The target is an acyl carrier protein from Erysipelotrichales, a member of the family that carries growing acyl chains during fatty acid synthesis. The site is a largely helical surface where hydrophobic side chains lie among acidic ones, and the binder is a nanobody. All structures and binding outcomes here are predicted in silico, not measured.

Target sequence: MEYFDRIKEVLNDKLHGKELTLDSSFRDLGIDSLDLVDLVFELEEEIGVEFEDEELMSITTVKDLLTLIDKKTA

Starting nanobody: DVQLQASGGGSVQAGGSLRLSCVASQNIFETYRSGWYRQVPGSQRERVALIFRALPAYAGSVEGRFTISRDNAKNSIYLQMNNLKPEDSAVYYCRAPRGNDYWGQGTQVTVSS

Backbone model:
Amino acid sequence: MEYFDRIKEVLNDKLHGKELTLDSSFRDLGIDSLDLVDLVFELEEEIGVEFEDEELMSITTVKDLLTLIDKKTA
Amino acid sequence: DVQLQASGGGSVQAGGSLRLSCVASQNIFETYRSGWYRQVPGSQRERVALIFRALPAYAGSVEGRFTISRDNAKNSIYLQMNNLKPEDSAVYYCRAPRGNDYWGQGTQVTVSS
């Protein structure tokens, strides 16, 4: 999925060599809530959508984020 | 002509608390990524806490100790800083990235061990 690669690119500086997988938890990767907000902001600009606060609160894993992106782009 | 005025800094012993305030001359804190940054001399400004629409977001180093809040009726944001550590010593700046990316003048926080 093209957005998976984009997420990996945006987070690259923060991963410190950890592998990014669909099941990766942002917390377990060391991604703080500021980093997650930056990622979301970047994606909103690229896609041209705005995620709801409740949707953002439900994101725990990379798969959660990709699922949400699919919903907003369908 | 928007002015941001930061206040509430000071000197405190480790384990202490401070509350920072930032008052804007206009209602500009409703947008994305308004919040607080800090800077130690010789370093770049780093993000501390932001309000992303209605959701607060924090640097990992301050999460659980700092709380950001916003009062739109007073055109203000706040940073409650608890359990302060010497590494929290810095000049703290408020920011409102609306139109012309506004910054406050800074308020010094000094935490001694």

Numbering runs sequentially along each chain, without an antibody scheme. At the start, the nanobody's CDR2 covers a hydrophobic patch that includes target Leu34, Val37, Val40, Phe41 and Leu56, while binder Arg33, Arg47 and Arg53 pair with surrounding carboxylates. Every change is made in the binder, and each mutant is built on and compared with the incumbent, the best design so far.

## Mutant 1

The changes p.Ala57Ile and p.Tyr58Trp enlarge neighbors in CDR2. Ala57 rests on target Ser33, Leu34 and Val37, and the Tyr58 backbone hydrogen-bonds to that serine. The mutant scores below the starting design. No reliable pose emerges; crowding is plausible, but either change could be responsible.

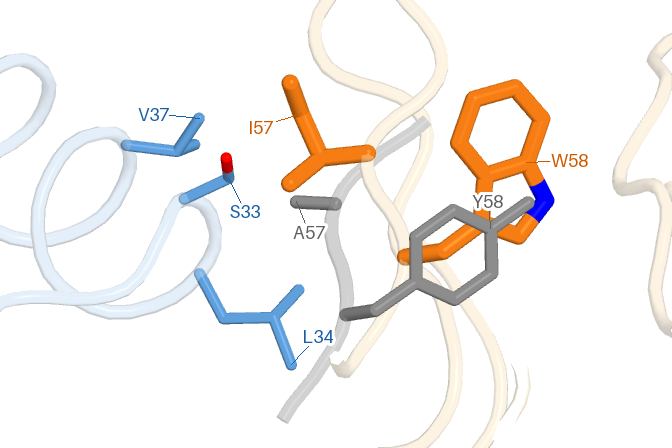
The changes p.Ala57Ile and p.Tyr58Trp beside target Ser33, Leu34 and Val37, with old side chains gray, new ones orange and target residues blue. The close-ups each come from a single predicted structure, whose polar contacts are dashed; a bond that most other predictions lack is treated as absent in the text.

## Mutant 2

Next, p.Arg53Asn and p.Leu55Arg move a positive charge along CDR2. Arg53 forms salt bridges with target Glu44, Glu50 and Asp53 and hydrogen-bonds to the target's Phe51 backbone. Leu55 lies against target Asp53, Leu56 and Met57. This pair also scores below the incumbent, and its placement is uncertain. Asparagine cannot form salt bridges, and arginine may suit a partly hydrophobic seat poorly.

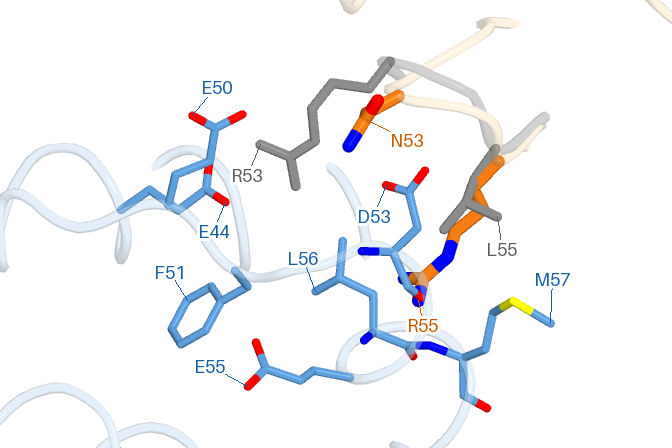
The changes p.Arg53Asn and p.Leu55Arg, overlaid on the earlier pose, near target Glu44, Glu50, Asp53, Leu56 and Met57.

## Mutant 3

Here p.Arg33Lys in CDR1 accompanies p.Ala57Gly. Arg33 pairs with target Asp38 and leans on Phe41, while Ala57 sits against target Ser33, Leu34 and Val37. The mutant scores above the starting design and becomes the incumbent.

Lys33 keeps both of arginine's contacts and adds target Val37, whereas Gly57 only grazes the surface. Nearby packing shifts, with binder Leu50 gaining target Val37 and binder Phe52 losing it. Smaller side chains may let the loops settle closer, though neither change can be credited separately.

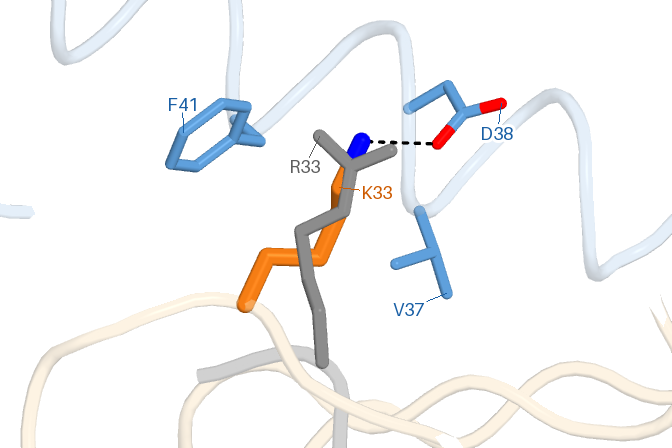
The change p.Arg33Lys with target Val37, Asp38 and Phe41.

## Mutant 4

In CDR3, p.Pro97Ile replaces a proline that has no lasting contact with the target. The result scores above the incumbent, and the change is kept. Ile97 merely brushes target Phe41, but binder Arg98 gains a salt bridge to target Glu44, and the backbone of binder Ala54 hydrogen-bonds to target Asp53. The benefit may be indirect, since removing the proline ring frees the loop to adjust.

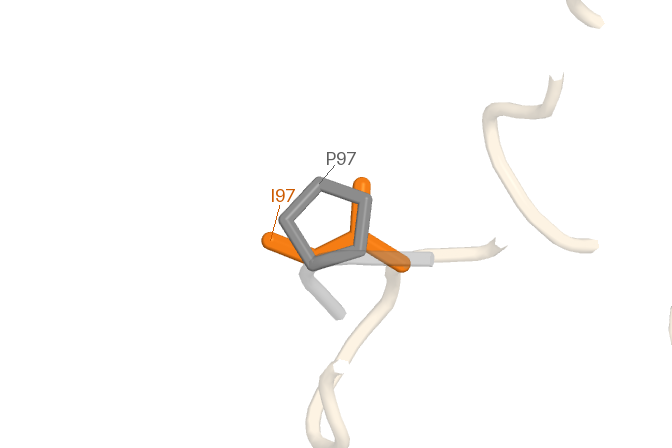
The change p.Pro97Ile, with no target residue near enough to be drawn.

## Mutant 5

The change p.Lys33Pro exchanges the lysine that lies across target Val37 and Phe41 and pairs with Asp38. It scores far below the incumbent. Pro33 retains only target Phe41, and binder Leu50 also loses target Val37. The missing salt bridge is a likely cause, perhaps compounded by proline's constraint on the backbone.

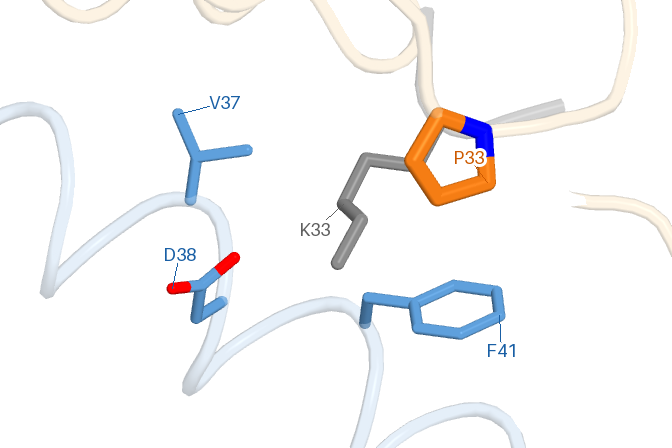
The change p.Lys33Pro with target Val37, Asp38 and Phe41.

## Mutant 6

With p.Gly57Arg, a long cationic side chain appears where glycine skims target Ser33, Leu34 and Val37. The mutant scores far below the incumbent and yields no dependable pose. Although the target is acidic overall, these neighbors are uncharged, and there is probably too little room for arginine.

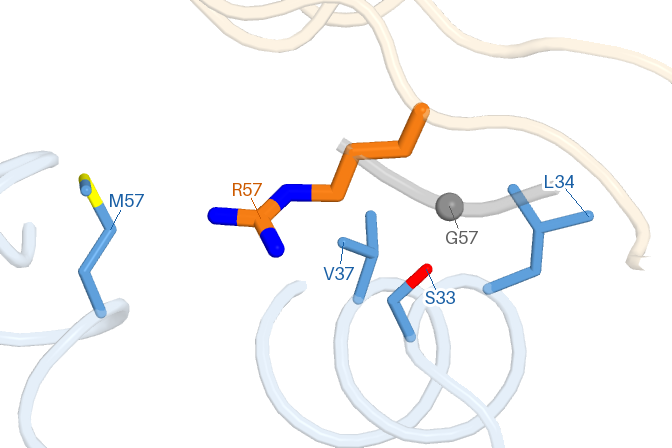
The change p.Gly57Arg near target Ser33, Leu34, Val37 and Met57.

## Mutant 7

This mutant combines p.Lys33Ile, p.Phe52Val and p.Gly57Ser. Lys33 supplies the bridge to target Asp38, Phe52 contacts target Val40, Phe41 and Glu44, and Gly57 lies lightly over target Val37 and its neighbors. Together they score far below the incumbent. With the binding geometry unresolved, lost charge, reduced packing and crowding all remain possible causes.

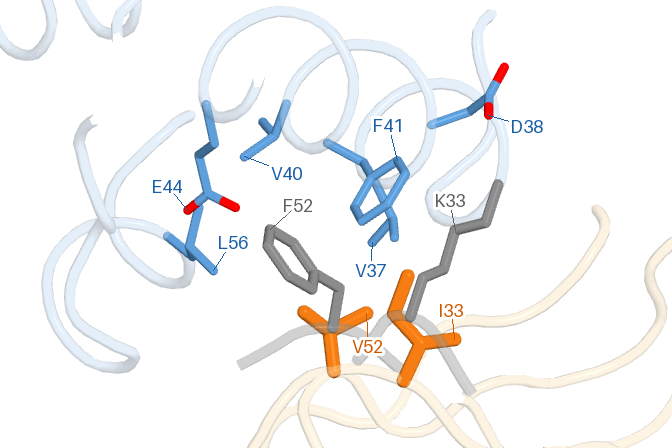
The changes p.Phe52Val and p.Lys33Ile among target Val37, Asp38, Val40, Phe41 and Glu44.

## Mutant 8

Now p.Lys33Pro is joined by p.Phe52Leu. The lysine contacts target Val37, Asp38 and Phe41, and the phenylalanine contacts target Val40, Phe41 and Glu44. The pair scores below the incumbent. Pro33 again keeps only target Phe41, while Leu52 holds target Val40 and Phe41. The drop is smaller than with proline alone, suggesting that leucine offsets part of the cost.

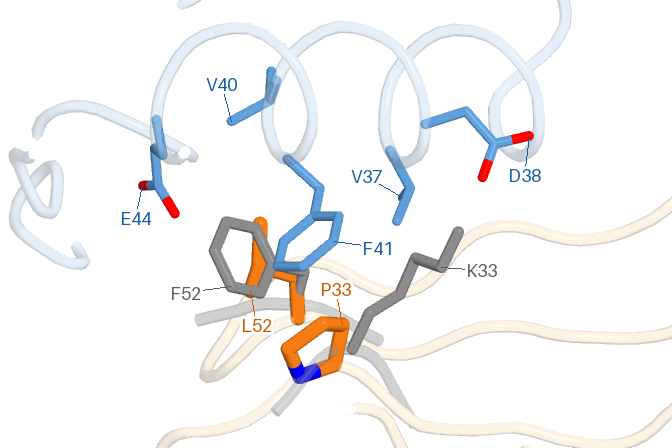
The changes p.Phe52Leu and p.Lys33Pro among target Val37, Asp38, Val40, Phe41 and Glu44.

## Mutant 9

On its own, p.Phe52Leu swaps the ring that meets target Val40, Phe41 and Glu44 for an aliphatic side chain. This mutant scores above the incumbent and takes its place.

Leu52 keeps the two hydrophobic partners and leaves the glutamate. Binder Arg53 regains its starting hydrogen bond to the target's Phe51 backbone, and binder Arg98 pairs with target Glu50, although a few contacts elsewhere lapse. Leucine seems to fill the hydrophobic space while letting nearby arginines find good positions.

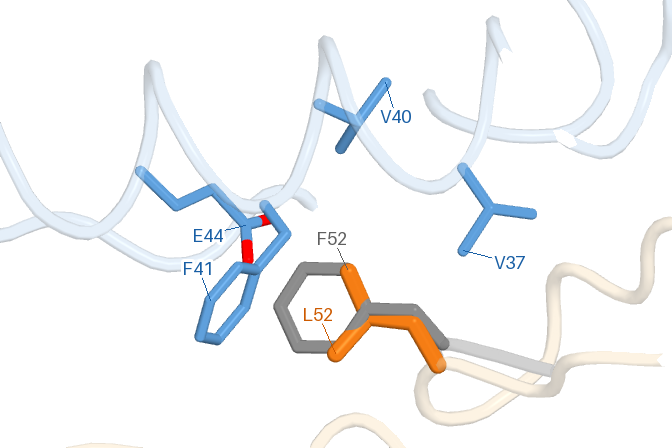
The change p.Phe52Leu with target Val37, Val40, Phe41 and Glu44.

## Mutant 10

The change p.Thr31Arg alters a CDR1 residue with no persistent target contact. It scores level with the incumbent and is not adopted. Arg31 does form a salt bridge with target Glu50, but binder Arg98 already pairs with that residue, and a second partner may add little.

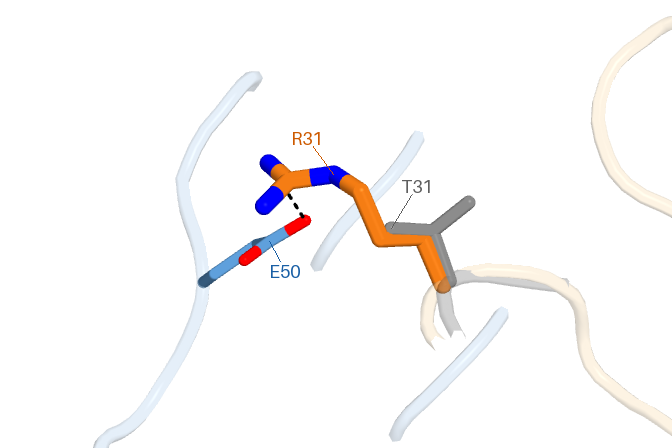
The change p.Thr31Arg with target Glu50.

## Mutant 11

Here p.Lys33Phe, p.Leu52His and p.Gly57Glu come together. They replace the partner of target Asp38, the leucine on target Val40 and Phe41, and the glycine beside target Leu34. The combination scores far below the incumbent, with no trustworthy pose. It removes a positive charge, makes a hydrophobic contact more polar and adds an acid in a seemingly tight spot, and any of these could matter.

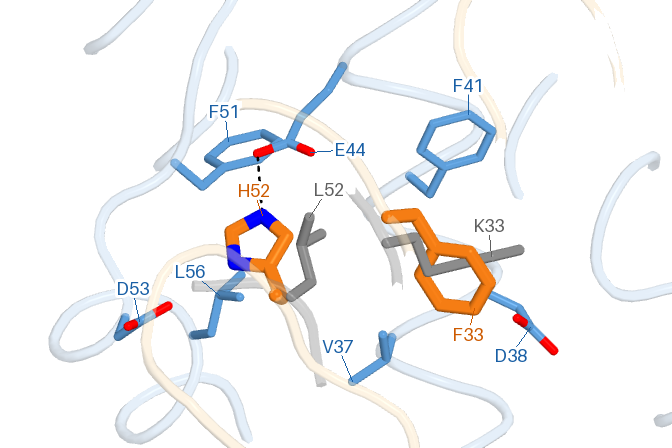
The changes p.Leu52His and p.Lys33Phe near target Val37, Asp38, Phe41 and Glu44.

## Mutant 12

Both p.Leu50Glu and p.Pro56Asn lie in CDR2. Leu50 rests on target Leu34 and Val37, while Pro56 makes only glancing contact with target Ser33 and Val37. The mutant scores about even with the incumbent, which stays. The new glutamate keeps target Leu34 but sits near the like charge of target Asp38, and Asn56 remains peripheral. The contacts do not explain why this apparent repulsion is tolerated.

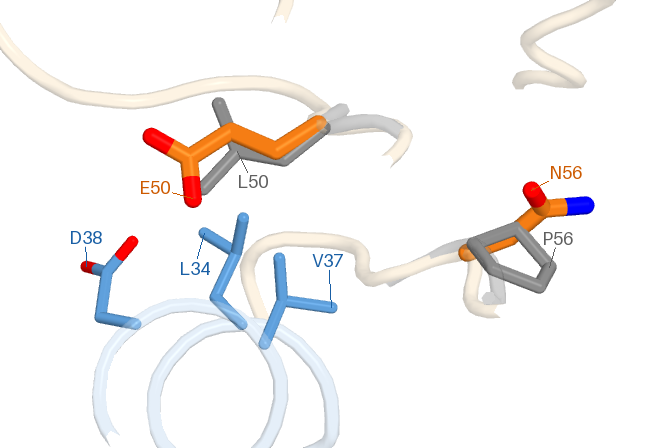
The changes p.Leu50Glu and p.Pro56Asn with target Leu34, Val37 and Asp38.

## Mutant 13

The change p.Leu55Ile substitutes an isomer for the leucine, which by now nestles among target Val37, Val40 and Leu56. It scores below the incumbent. Ile55 keeps only target Leu56. Because isoleucine branches next to the backbone, it probably cannot reach the valines as leucine does, despite similar hydrophobicity.

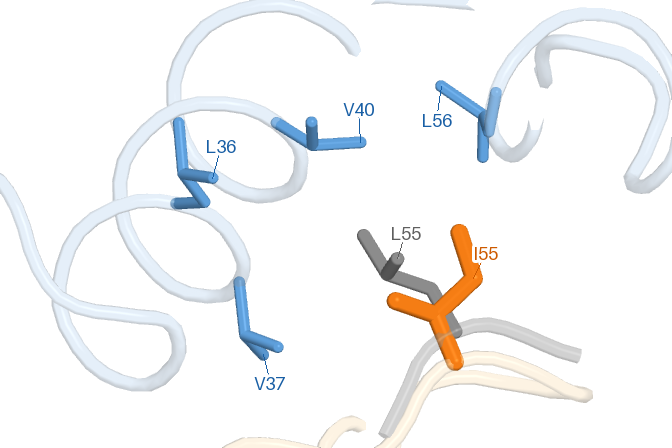
The change p.Leu55Ile with target Leu36, Val37, Val40 and Leu56.

## Mutant 14

With p.Gly57Asp, a short acidic side chain replaces the glycine over target Ser33, Leu34 and Val37. The mutant scores far below the incumbent, and no convincing complex is predicted. Since both aspartate and arginine fare badly here, the sign of the charge is unlikely to be the main issue. Limited space, or a backbone shape favoring glycine, would fit both results.

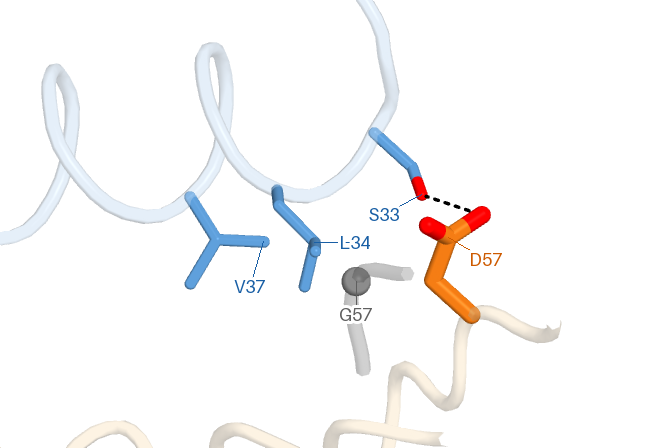
The change p.Gly57Asp with target Ser33, Leu34 and Val37.

## Mutant 15

This mutant pairs p.Leu55Ser with p.Ile97Lys. Leu55 contacts target Val37, Val40 and Leu56, while Ile97 just reaches target Phe41. The pair scores below the incumbent. Ser55 scarcely meets target Val37 and Leu56, and Lys97 stays marginal, as isoleucine was. Lost hydrophobic packing at position 55 is the more visible explanation, but the lysine may contribute.

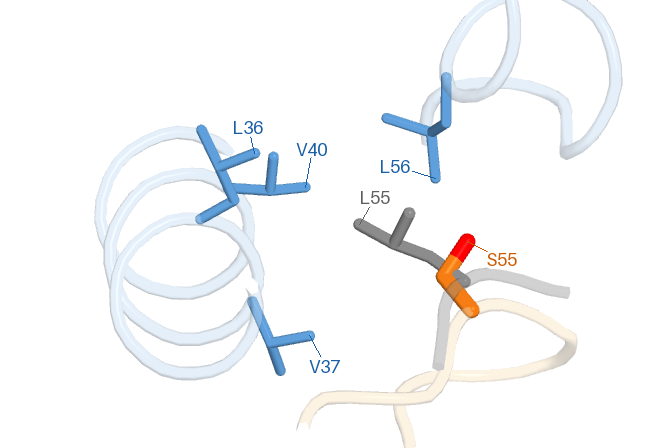
The change p.Leu55Ser with target Leu36, Val37, Val40 and Leu56.

## Mutant 16

The change p.Leu55Met puts an unbranched side chain where leucine meets target Val37, Val40 and Leu56. It scores on a par with the incumbent, so leucine remains. Met55 preserves all those contacts. Set beside isoleucine and serine, this suggests that the position needs a hydrophobic side chain with enough reach.

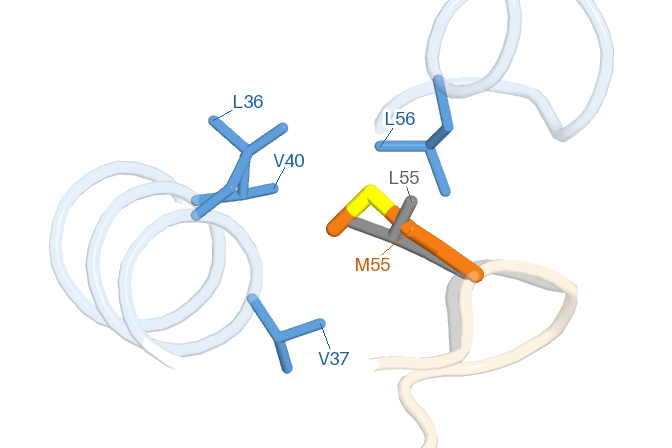
The change p.Leu55Met with target Leu36, Val37, Val40 and Leu56.

## Mutant 17

The changes p.Thr31Arg, p.Pro56Ile and p.Asn100Ser fall one in each CDR. Thr31 and Asn100 have no stable target contacts, and Pro56 grazes target Ser33 and Val37. The mutant scores above the incumbent, and all three changes are carried forward.

Arg31 pairs with target Glu50, Ile56 touches only lightly, and Ser100 has no regular partner. Binder Leu55 gains target Leu36, while binder Leu52 loses target Val40. As p.Thr31Arg alone made no clear difference, the gain probably involves one or both of the other changes, perhaps through loop shape.

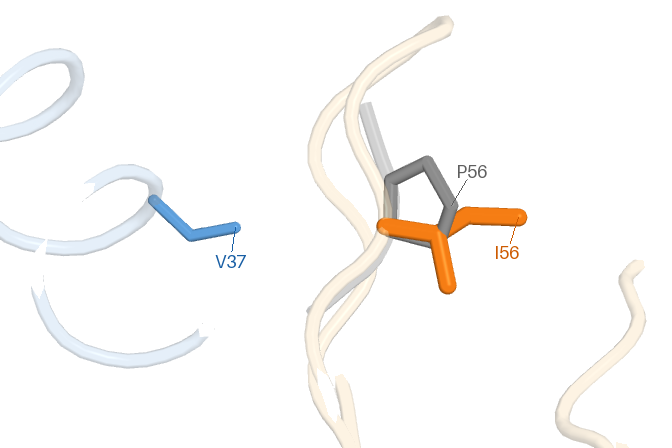
The change p.Pro56Ile with target Val37.

## Mutant 18

Taken alone, p.Lys33Ile replaces the lysine that spans target Val37 and Phe41 and pairs with Asp38. It scores far below the incumbent. Ile33 keeps both hydrophobic contacts but cannot form the salt bridge, and binder Leu55 loses target Leu36. Together with the proline result, this points to charge pairing as the key contribution of position 33.

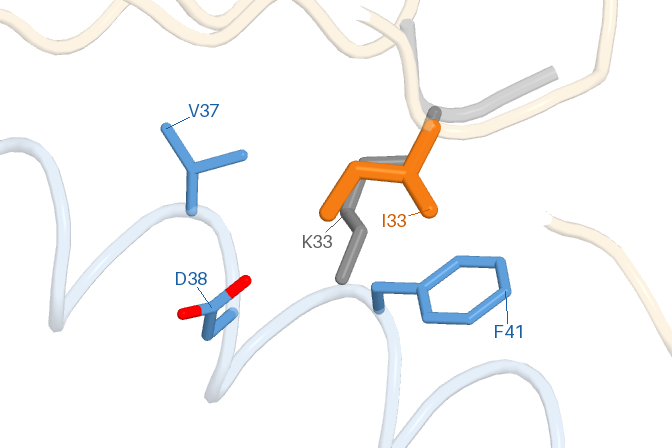
The change p.Lys33Ile with target Val37, Asp38 and Phe41.

## Mutant 19

Here p.Arg53Trp accompanies p.Gly57Thr. Arg53 pairs with target Glu44, lies against target Glu50 and Leu56, and hydrogen-bonds to the target's Phe51 backbone. Gly57 skims target Ser33, Leu34 and Val37. The mutant scores far below the incumbent and cannot be placed with confidence. Tryptophan removes a charge from an acidic neighborhood and threonine adds bulk at position 57, but their effects cannot be separated.

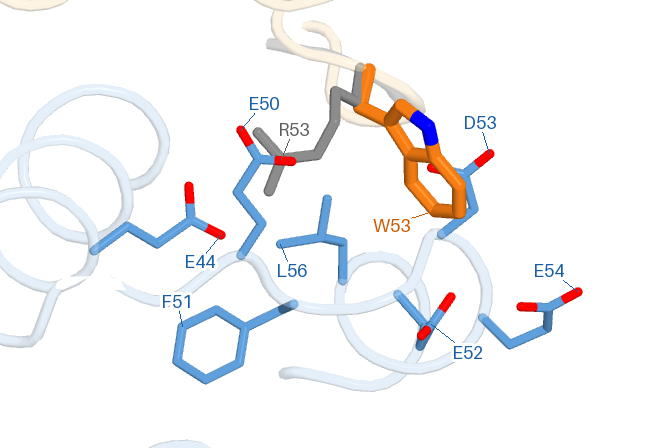
The change p.Arg53Trp, overlaid on the earlier pose, near target Glu44, Glu50, Phe51, Asp53 and Leu56.

## The resulting design

The best design overall is mutant 17, which scores far above the start and has a confidently predicted interface. It carries p.Thr31Arg, p.Arg33Lys, p.Phe52Leu, p.Pro56Ile, p.Ala57Gly, p.Pro97Ile and p.Asn100Ser.

Final nanobody: DVQLQASGGGSVQAGGSLRLSCVASQNIFERYKSGWYRQVPGSQRERVALILRALIGYAGSVEGRFTISRDNAKNSIYLQMNNLKPEDSAVYYCRAIRGSDYWGQGTQVTVSS

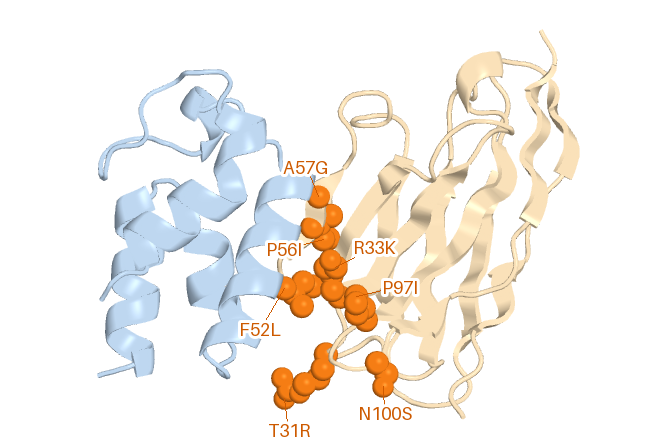
The whole final complex, with the target pale blue, the binder pale orange and side chains that differ from the start as orange spheres.

The predictions favor a binder that covers the target's hydrophobic patch with well-fitted aliphatic side chains and meets its acidic rim with positive charges. Binder position 33 does best with lysine, which crosses target Val37 and Phe41 to reach Asp38. Position 52 favors leucine against target Phe41, and position 55 favors leucine or methionine against target Val37, Val40 and Leu56. Isoleucine is preferred to proline at binder position 97, beside target Phe41.

Around this core, binder Arg53 pairs with target Glu44, binder Arg47 with target Asp35 and Asp38, and binder Arg31 and Arg98 with target Glu50. Arg53 appears worth keeping, though it is never changed alone, and Arg47 and Arg98 are untested.

The predictions disfavor losing the positive charge at binder position 33, placing a short or β-branched side chain at 55, and above all filling position 57, where every mutant with a residue larger than alanine scores below its incumbent. Glycine is the favored choice there, over target Ser33, Leu34 and Val37.